Swapping residues in a nanobody that binds a HIT family protein

The target is a HIT family protein from Spirochaetia, possibly one domain of it; the family is named for its histidine triad motif. The binder is a nanobody of 125 residues, numbered here simply by position along the chain. Structures and outcomes alike are computed: every effect on binding described below comes from a modelled interface, not from an experiment.

Target sequence: MTAEYESPFTSTPAFAENLHARAIRDRFPVAPGHSLIISRRIVSRYDALHAEEKRSMWDLVDKVLDLLKEETGATDFNIGINMGPAAGQTVWHVHIHVIPRNAGDVEDPRGGVRGVIAEKQKYQDAEE

Starting binder sequence: QVQLQESGGGLVQPGGSLRLSCAASGLTSSISAMGWFRQAPGKEREFVAMILRSSGRTDYADSVKGRFTISRDNGKNTVYLQMDSLKPEDTAVYYCAADVYIYNSRGRRIMEISWGQGTQVTVSS

In silico complex, binder last:
């Protein structure tokens, strides 16, 4: 337990919650409605969460998807977790990104989360 | 629907003890966890403790670890908060809370918090 780490997420007001998790708005949104689901216990890595915490966080993701669909009209999302510095984690409090996507927000969105390795985002069809 | 009824709040001297109770009624089979939050004047509501209904696993806020103990009855529908070594900073309204699975208007199962009405705990200064 890293009780001495002061998470910047703790003071951000939640717009949805359950006993194990809170939903907050990303301070630096990449799209309208970009939200974070964070564990209530300050834990840095996803794989250090208890099973019940993981379940509750994903239950809250489901609720947030419904809220964001009503708020923004988006029906498409990217959902992801940066676990560890090699994956780009910079806040040591586990969080699930929920990013609403709208048609035309990028020219060619094919590949989605594969874009974490930018040059390999586009999956090349074997028939080519 | 789930209803939560707290009891056991009151006035106590610093260093004293108090035990809160919360009884759940209604559709209690839909409860996945129960716990306690507190809200002091001018502050945001903060997590205190929780217990999972099925496994009985507990979790606590750092500020109360070693002093407070959450437990439940054999029926799993009543939870207790034993508060020992009370300090003036523990003064707050204590709310029982439950994570409850419900079905929304589209028939989808979602998790919502059900809240009790709150009980005042005052540690005399």

In the starting model, the nanobody sits against a helix of the target that carries many charged residues, and against a nearby loop. Its CDR2 supplies Met50 and Leu52, which lie on target Leu19 and His20, and Arg57, which pairs with target Glu52. Its CDR3 supplies Asp99, Met111 and Ile113 around target Asn18 and Leu19, while Tyr101, Arg108 and Glu112 reach target Asp59, Asp62, Asp66 and Lys63. Two framework phenylalanines, Phe37 and Phe47, rest on target Arg40. One residue looks awkward: binder Asp59, in CDR2, faces target Glu53, and both are negative.

Each step below swaps one or two binder residues in the best design so far, called the template. A swap that improves the prediction becomes part of the template; any other is dropped.

Step 1. Two CDR3 residues change together, R108E and E112Y. What this pair does to predicted binding, relative to the template, is reduce it by a wide margin. In the template, Arg108 forms salt bridges with target Asp62 and Asp66, and Glu112 forms one with target Lys63. With the swaps, the model no longer settles on a trustworthy placement. A likely reason is charge: glutamate at 108 would face two acids, and tyrosine at 112 cannot pair with the lysine as an acid does. The two effects cannot be separated. The template stays as it was.

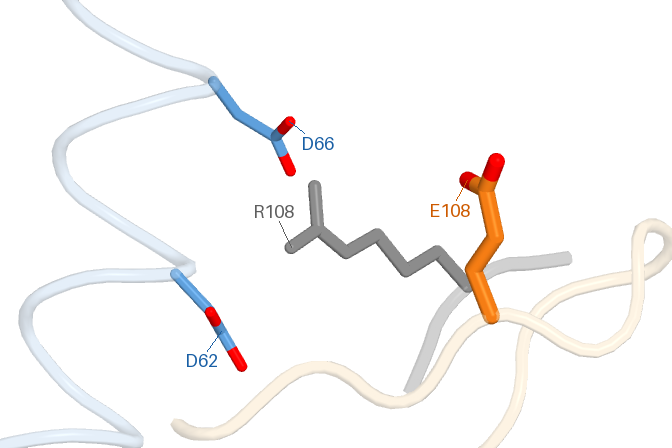
R108E laid onto the earlier design's pose near target Asp62 and Asp66, with the old side chain in gray, the new one in orange and the target's residues in blue. The close-ups each come from a single predicted structure, whose polar contacts are dashed; the text counts only contacts that most of the models share.

Step 2. The binder is changed by R57N, in CDR2. What follows for predicted binding is a clear impairment, though not a collapse. Arg57 lies against target His50 and holds target Glu52 in a salt bridge; Asn57 keeps only a slight touch on Glu52. Elsewhere, binder Arg106 picks up a salt bridge with target Glu70, which does not make up the difference. Asparagine is shorter and uncharged, so it probably cannot replace the lost charge pairing. The template keeps Arg57.

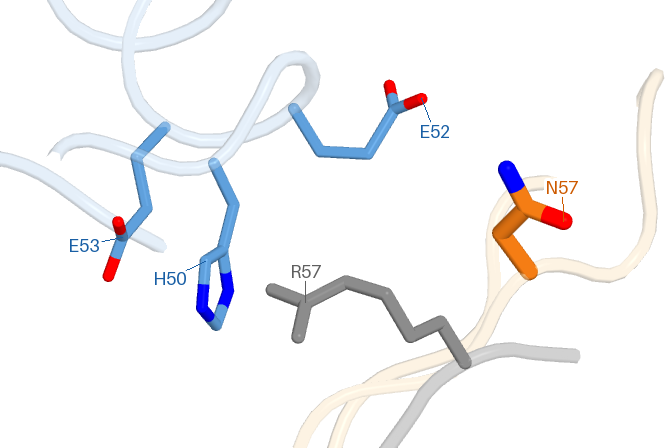
R57N in CDR2, near target His50, Glu52 and Glu53.

Step 3. D59E in CDR2 is combined with M111L in CDR3. Judged against the template, the variant's predicted hold on the target is firmer. Residue 59 gains nothing visible, since glutamate is as negative as aspartate and still sits near target Glu53. At 111, methionine touches target Asn18 and Asp59, and leucine touches both and target Ser56 as well. That added contact may contribute, but the swaps were made together and neither can claim the gain. Both enter the template.

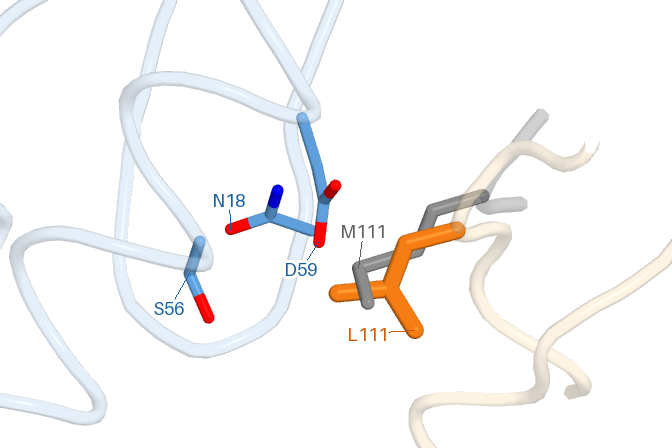
M111L in CDR3, near target Asn18, Ser56 and Asp59.

Step 4. A33L enlarges a small CDR1 residue. When it is modelled, the complex with the target is strongly destabilized. Ala33 only grazes target Leu19, so there is little contact to lose, yet the larger side chain leaves the model without a dependable pose. Leucine is greasy, as is its neighbor Leu19, so polarity is not an obvious problem; lack of room for the extra bulk is the likelier one. Ala33 remains in the template.

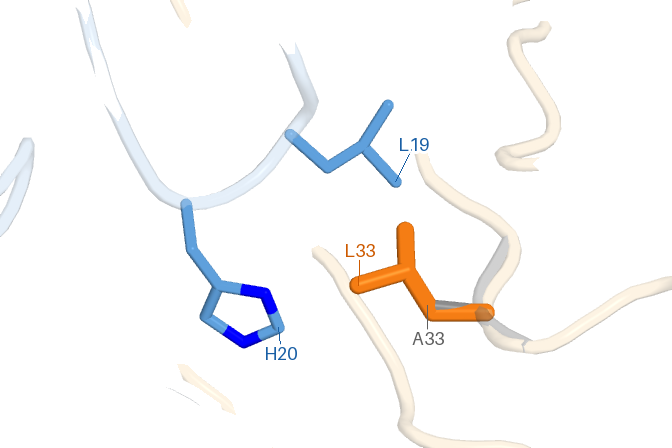
A33L in CDR1, laid onto the earlier design's pose near target Leu19 and His20.

Step 5. Y101D replaces a CDR3 tyrosine with an acid. The swap likely makes the binder, relative to the template, a much looser one by prediction. Tyr101 hydrogen-bonds with target Arg55 and Asp59 and also lies against Asp59. With aspartate there, the predicted arrangement is no longer reliable. The new residue loses the aromatic ring and brings a negative charge toward target Asp59, which probably outweighs any attraction to Arg55. Tyr101 stays.

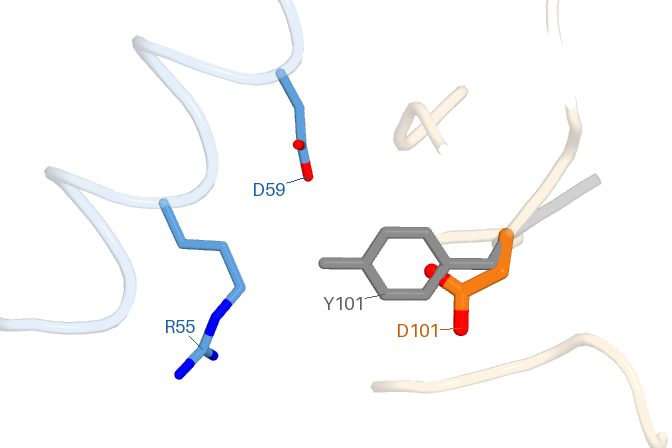
Y101D in CDR3, near target Arg55 and Asp59.

Step 6. L52Y in CDR2 is paired with L111W in CDR3. As a result, predicted affinity drops sharply. Leu52 covers target His20 and Glu52, while Leu111 nestles among target Asn18, Ser56 and Asp59. Both replacements are larger and aromatic, and with them the model loses its confident pose. Excess bulk at one site or both is a reasonable guess, but this pair alone cannot show which. The template keeps both leucines.

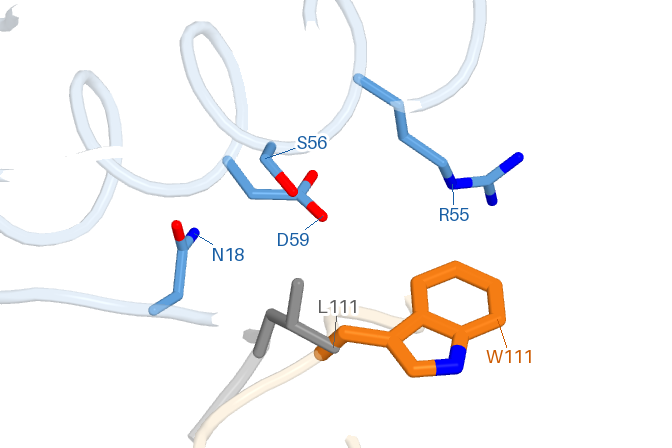
L111W in CDR3, near target Asn18, Arg55, Ser56 and Asp59.

Step 7. Y101L and R106N are made together, both in CDR3. What they do to predicted binding, relative to the template, is weaken it severely. Tyr101 again has its hydrogen bonds to target Arg55 and Asp59 to lose, and Arg106 its salt bridge with target Asp66. Leucine has no side-chain group for hydrogen bonding and asparagine carries no charge, so both replacements probably give up polar contacts. The model finds no pose it can trust, and the blame cannot be divided. Neither swap is kept.

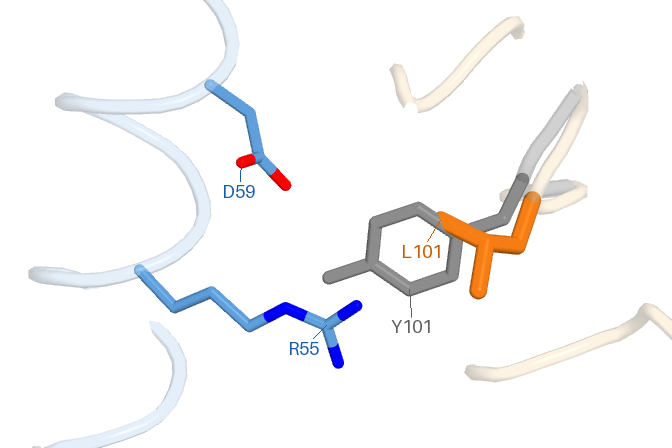
Y101L in CDR3, near target Arg55 and Asp59.

Step 8. The binder is changed by A97D and E112S, again in CDR3. What follows for predicted binding is heavy impairment. Ala97 merely brushes target Leu19, whereas Glu112 both touches target Lys63 and forms a salt bridge with it. Aspartate would put a charge beside a greasy leucine, and serine would leave the lysine without its partner. Either could plausibly contribute to the loss of a credible pose. The template is unchanged.

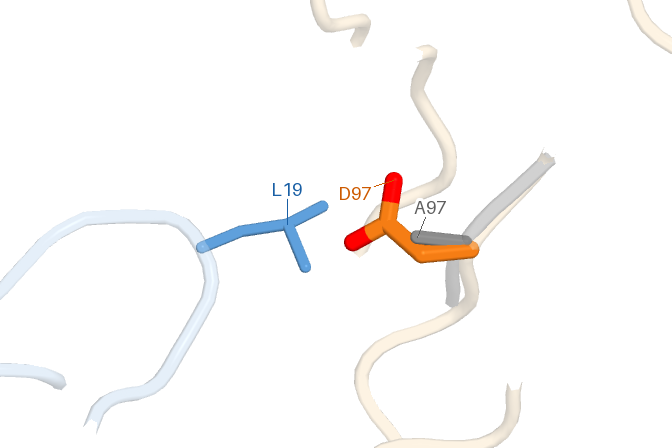
A97D in CDR3, laid onto the earlier design's pose near target Leu19.

Step 9. Two CDR2 residues change, L52M and E59N. Judged against the template, the variant's predicted hold on the target is firmer. Met52 touches the same target residues as Leu52 did, His20 and Glu52. Asn59 leaves the negative neighborhood of target Glu53 and lightly meets target Arg40 and Arg41 instead. Binder Ser55 gains a hydrogen bond to target Glu52, while Leu111 loses its touch on target Ser56. Removing a like-charge clash is an appealing explanation, but the swaps are not separated. Both join the template.

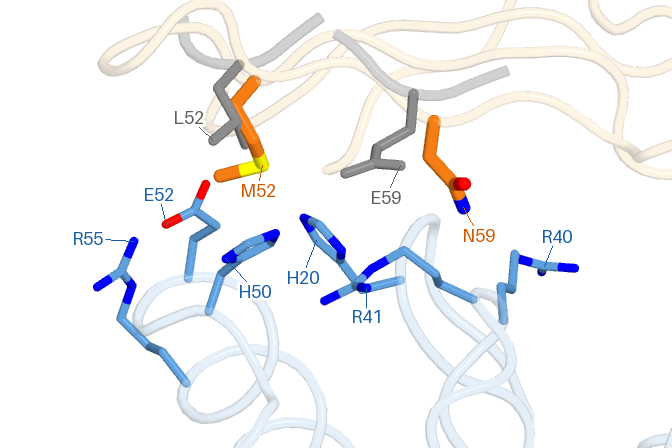
L52M and E59N in CDR2, near target His20, Arg40, Arg41, His50, Glu52 and Arg55.

Step 10. Y101D returns, now tried on the updated template. When it is modelled, the complex with the target is again strongly destabilized. Tyr101 here hydrogen-bonds with target Asp59 and lies against it, without the earlier bond to Arg55. An acid placed near Asp59 likely meets repulsion, and once more no pose earns confidence. The changed CDR2 does not rescue this swap, so Tyr101 stays.

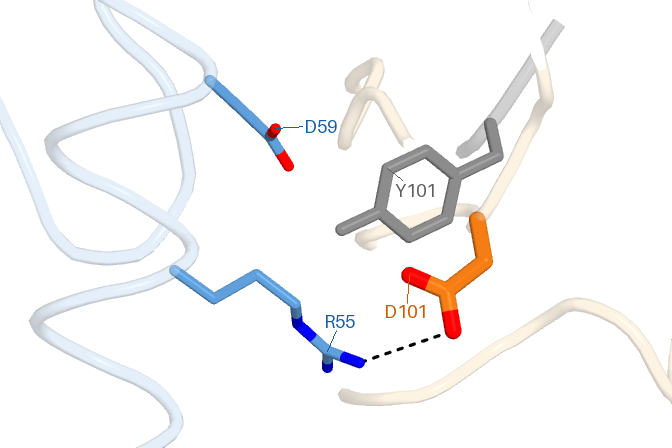
Y101D on the updated template, near target Arg55 and Asp59.

Step 11. L111F is tested by itself. It likely makes the binder, relative to the template, a far looser one by prediction. Leu111 rests on target Asn18 and Asp59; with phenylalanine, the modelled complex loses its dependable pose. Both side chains are greasy, so size or shape is the probable difference. This also makes the tryptophan of step 6 a plausible culprit there, though it does not prove it. Leu111 is retained.

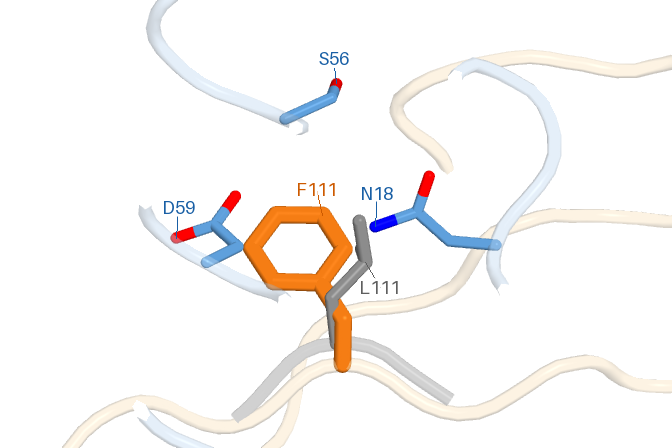
L111F in CDR3, laid onto the earlier design's pose near target Asn18, Ser56 and Asp59.

Step 12. M52F puts an aromatic ring in CDR2. As a result, predicted affinity increases. Met52 covers target His20 and Glu52; Phe52 keeps both and extends to target Glu53. The larger side chain probably gains by covering more of the target's surface. Because this swap is made alone, the predicted gain belongs to it. Phe52 enters the template.

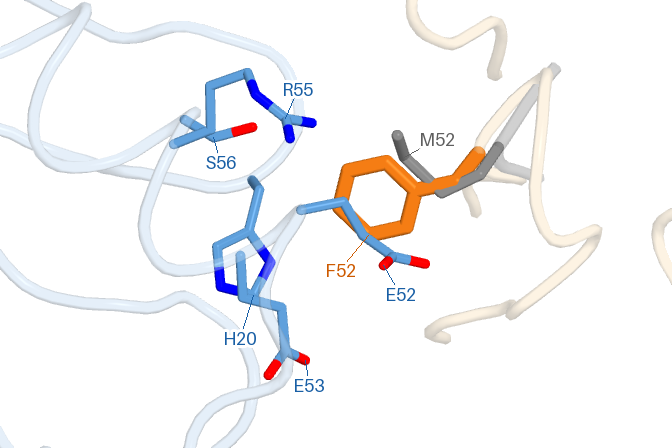
M52F in CDR2, near target His20, Glu52, Glu53, Arg55 and Ser56.

Step 13. F52I is joined by L111R. What the pair does to predicted binding, relative to the template, is cut it drastically. Phe52 has its contacts with target His20, Glu52 and Glu53 at stake, and Leu111 its place against target Asn18 and Asp59. Isoleucine is smaller than phenylalanine, and arginine is long and charged. Arginine's charge is opposite to that of Asp59, so charge alone does not explain the lost pose; size may matter more. The template keeps Phe52 and Leu111.

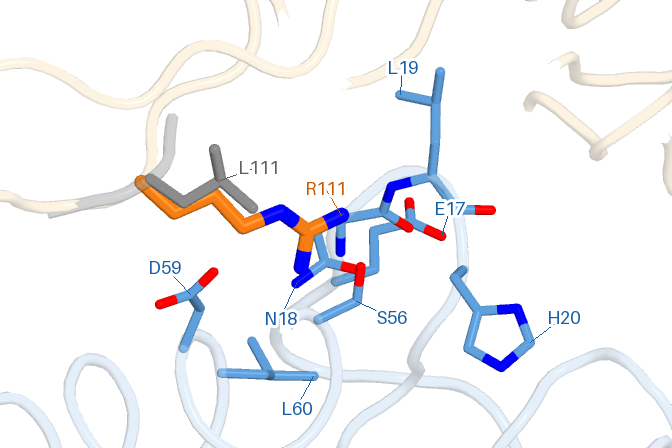
L111R in CDR3, laid onto the earlier design's pose near target Asn18, Ser56 and Asp59.

Step 14. The binder is changed by F52R and R106I. What follows for predicted binding is severe impairment. Arginine at 52 might seem suited to target Glu52 and Glu53, but it gives up the aromatic ring. Isoleucine at 106, meanwhile, cannot form the salt bridge that Arg106 makes with target Asp66. That lost charge pairing is one likely cause of the untrustworthy pose, though the swap at 52 may share in it. Neither is carried forward.

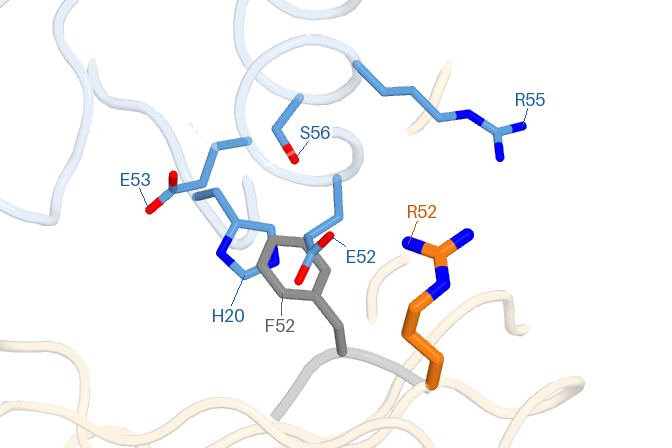
F52R in CDR2, near target His20, Glu52, Glu53, Arg55 and Ser56.

Step 15. S55D in CDR2 comes with D99S in CDR3. Judged against the template, the variant's predicted hold on the target is very much looser. Ser55 hydrogen-bonds with target Glu52, where an aspartate would bring like charge. Asp99 touches target Asn18 and Leu19, and its side chain hydrogen-bonds to the backbone of Leu19; serine is shorter and uncharged. Either change could upset the pose, and the pair does not reveal which does. The template stands.

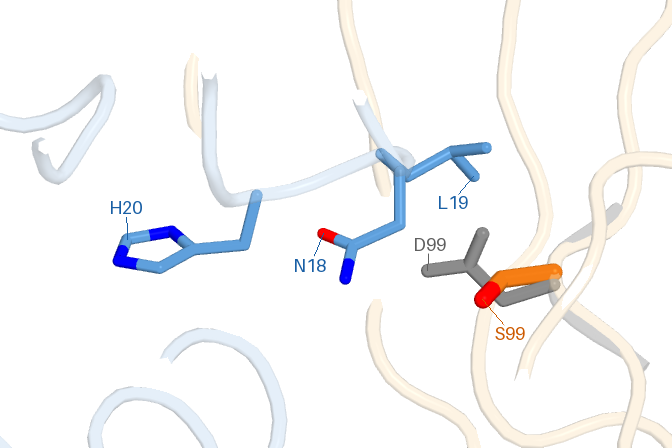
D99S in CDR3, laid onto the earlier design's pose near target Asn18, Leu19 and His20.

The best design is therefore the template from step 12. It differs from the starting binder by L52F, D59N and M111L, and its predicted binding is far better.

Final binder sequence: QVQLQESGGGLVQPGGSLRLSCAASGLTSSISAMGWFRQAPGKEREFVAMIFRSSGRTNYADSVKGRFTISRDNGKNTVYLQMDSLKPEDTAVYYCAADVYIYNSRGRRILEISWGQGTQVTVSS

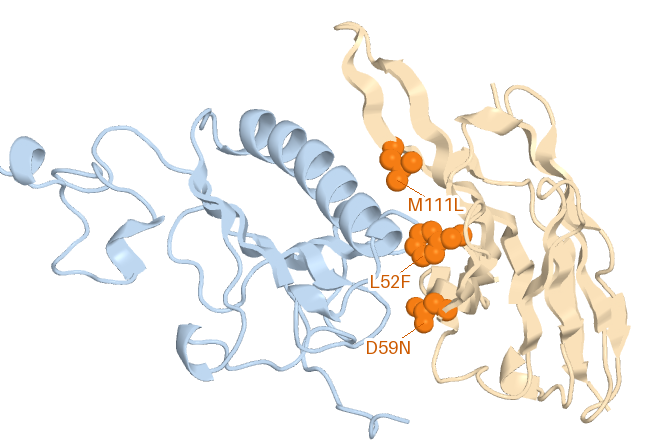
The whole final complex, with the target in pale blue, the binder in pale orange and the side chains that differ from the start as orange spheres.

What this target seems to want is a binder that answers its charges while fitting closely around Asn18, Leu19 and His20. On the charged side, the predictions favor arginine at binder 57, facing target Glu52; asparagine there costs predicted binding when tried alone. They also favor arginine at 106 and 108 near the target's acids, and glutamate at 112 for target Lys63, though those positions were only tested in pairs. Tyrosine at 101 looks important: aspartate fails alone on two templates, and leucine fails alongside another swap.

On the greasy side, position 52 favors phenylalanine, which improves on methionine in isolation. Tyrosine, isoleucine and arginine appeared there only in losing pairs, so they remain unsettled. Position 111 favors leucine of a modest size; phenylalanine fails alone, and tryptophan and arginine fail in company. Position 33 favors a small residue, since leucine fails there alone, and alanine at 97 is best left in place, with less certainty.

At 59, the predictions are consistent with a neutral asparagine in place of an acid near target Glu53, but its share of the gain was never isolated. Asp99 and Ser55 are sensibly kept for their hydrogen bonds, with the same caution. Met50, Ile113, Phe37 and Phe47 also line the interface, but they were never varied, so only their contacts speak for them. What to avoid, above all, is added acid near the target's acidic helix, extra bulk at 33 or 111, and the loss of a charge that already has a partner.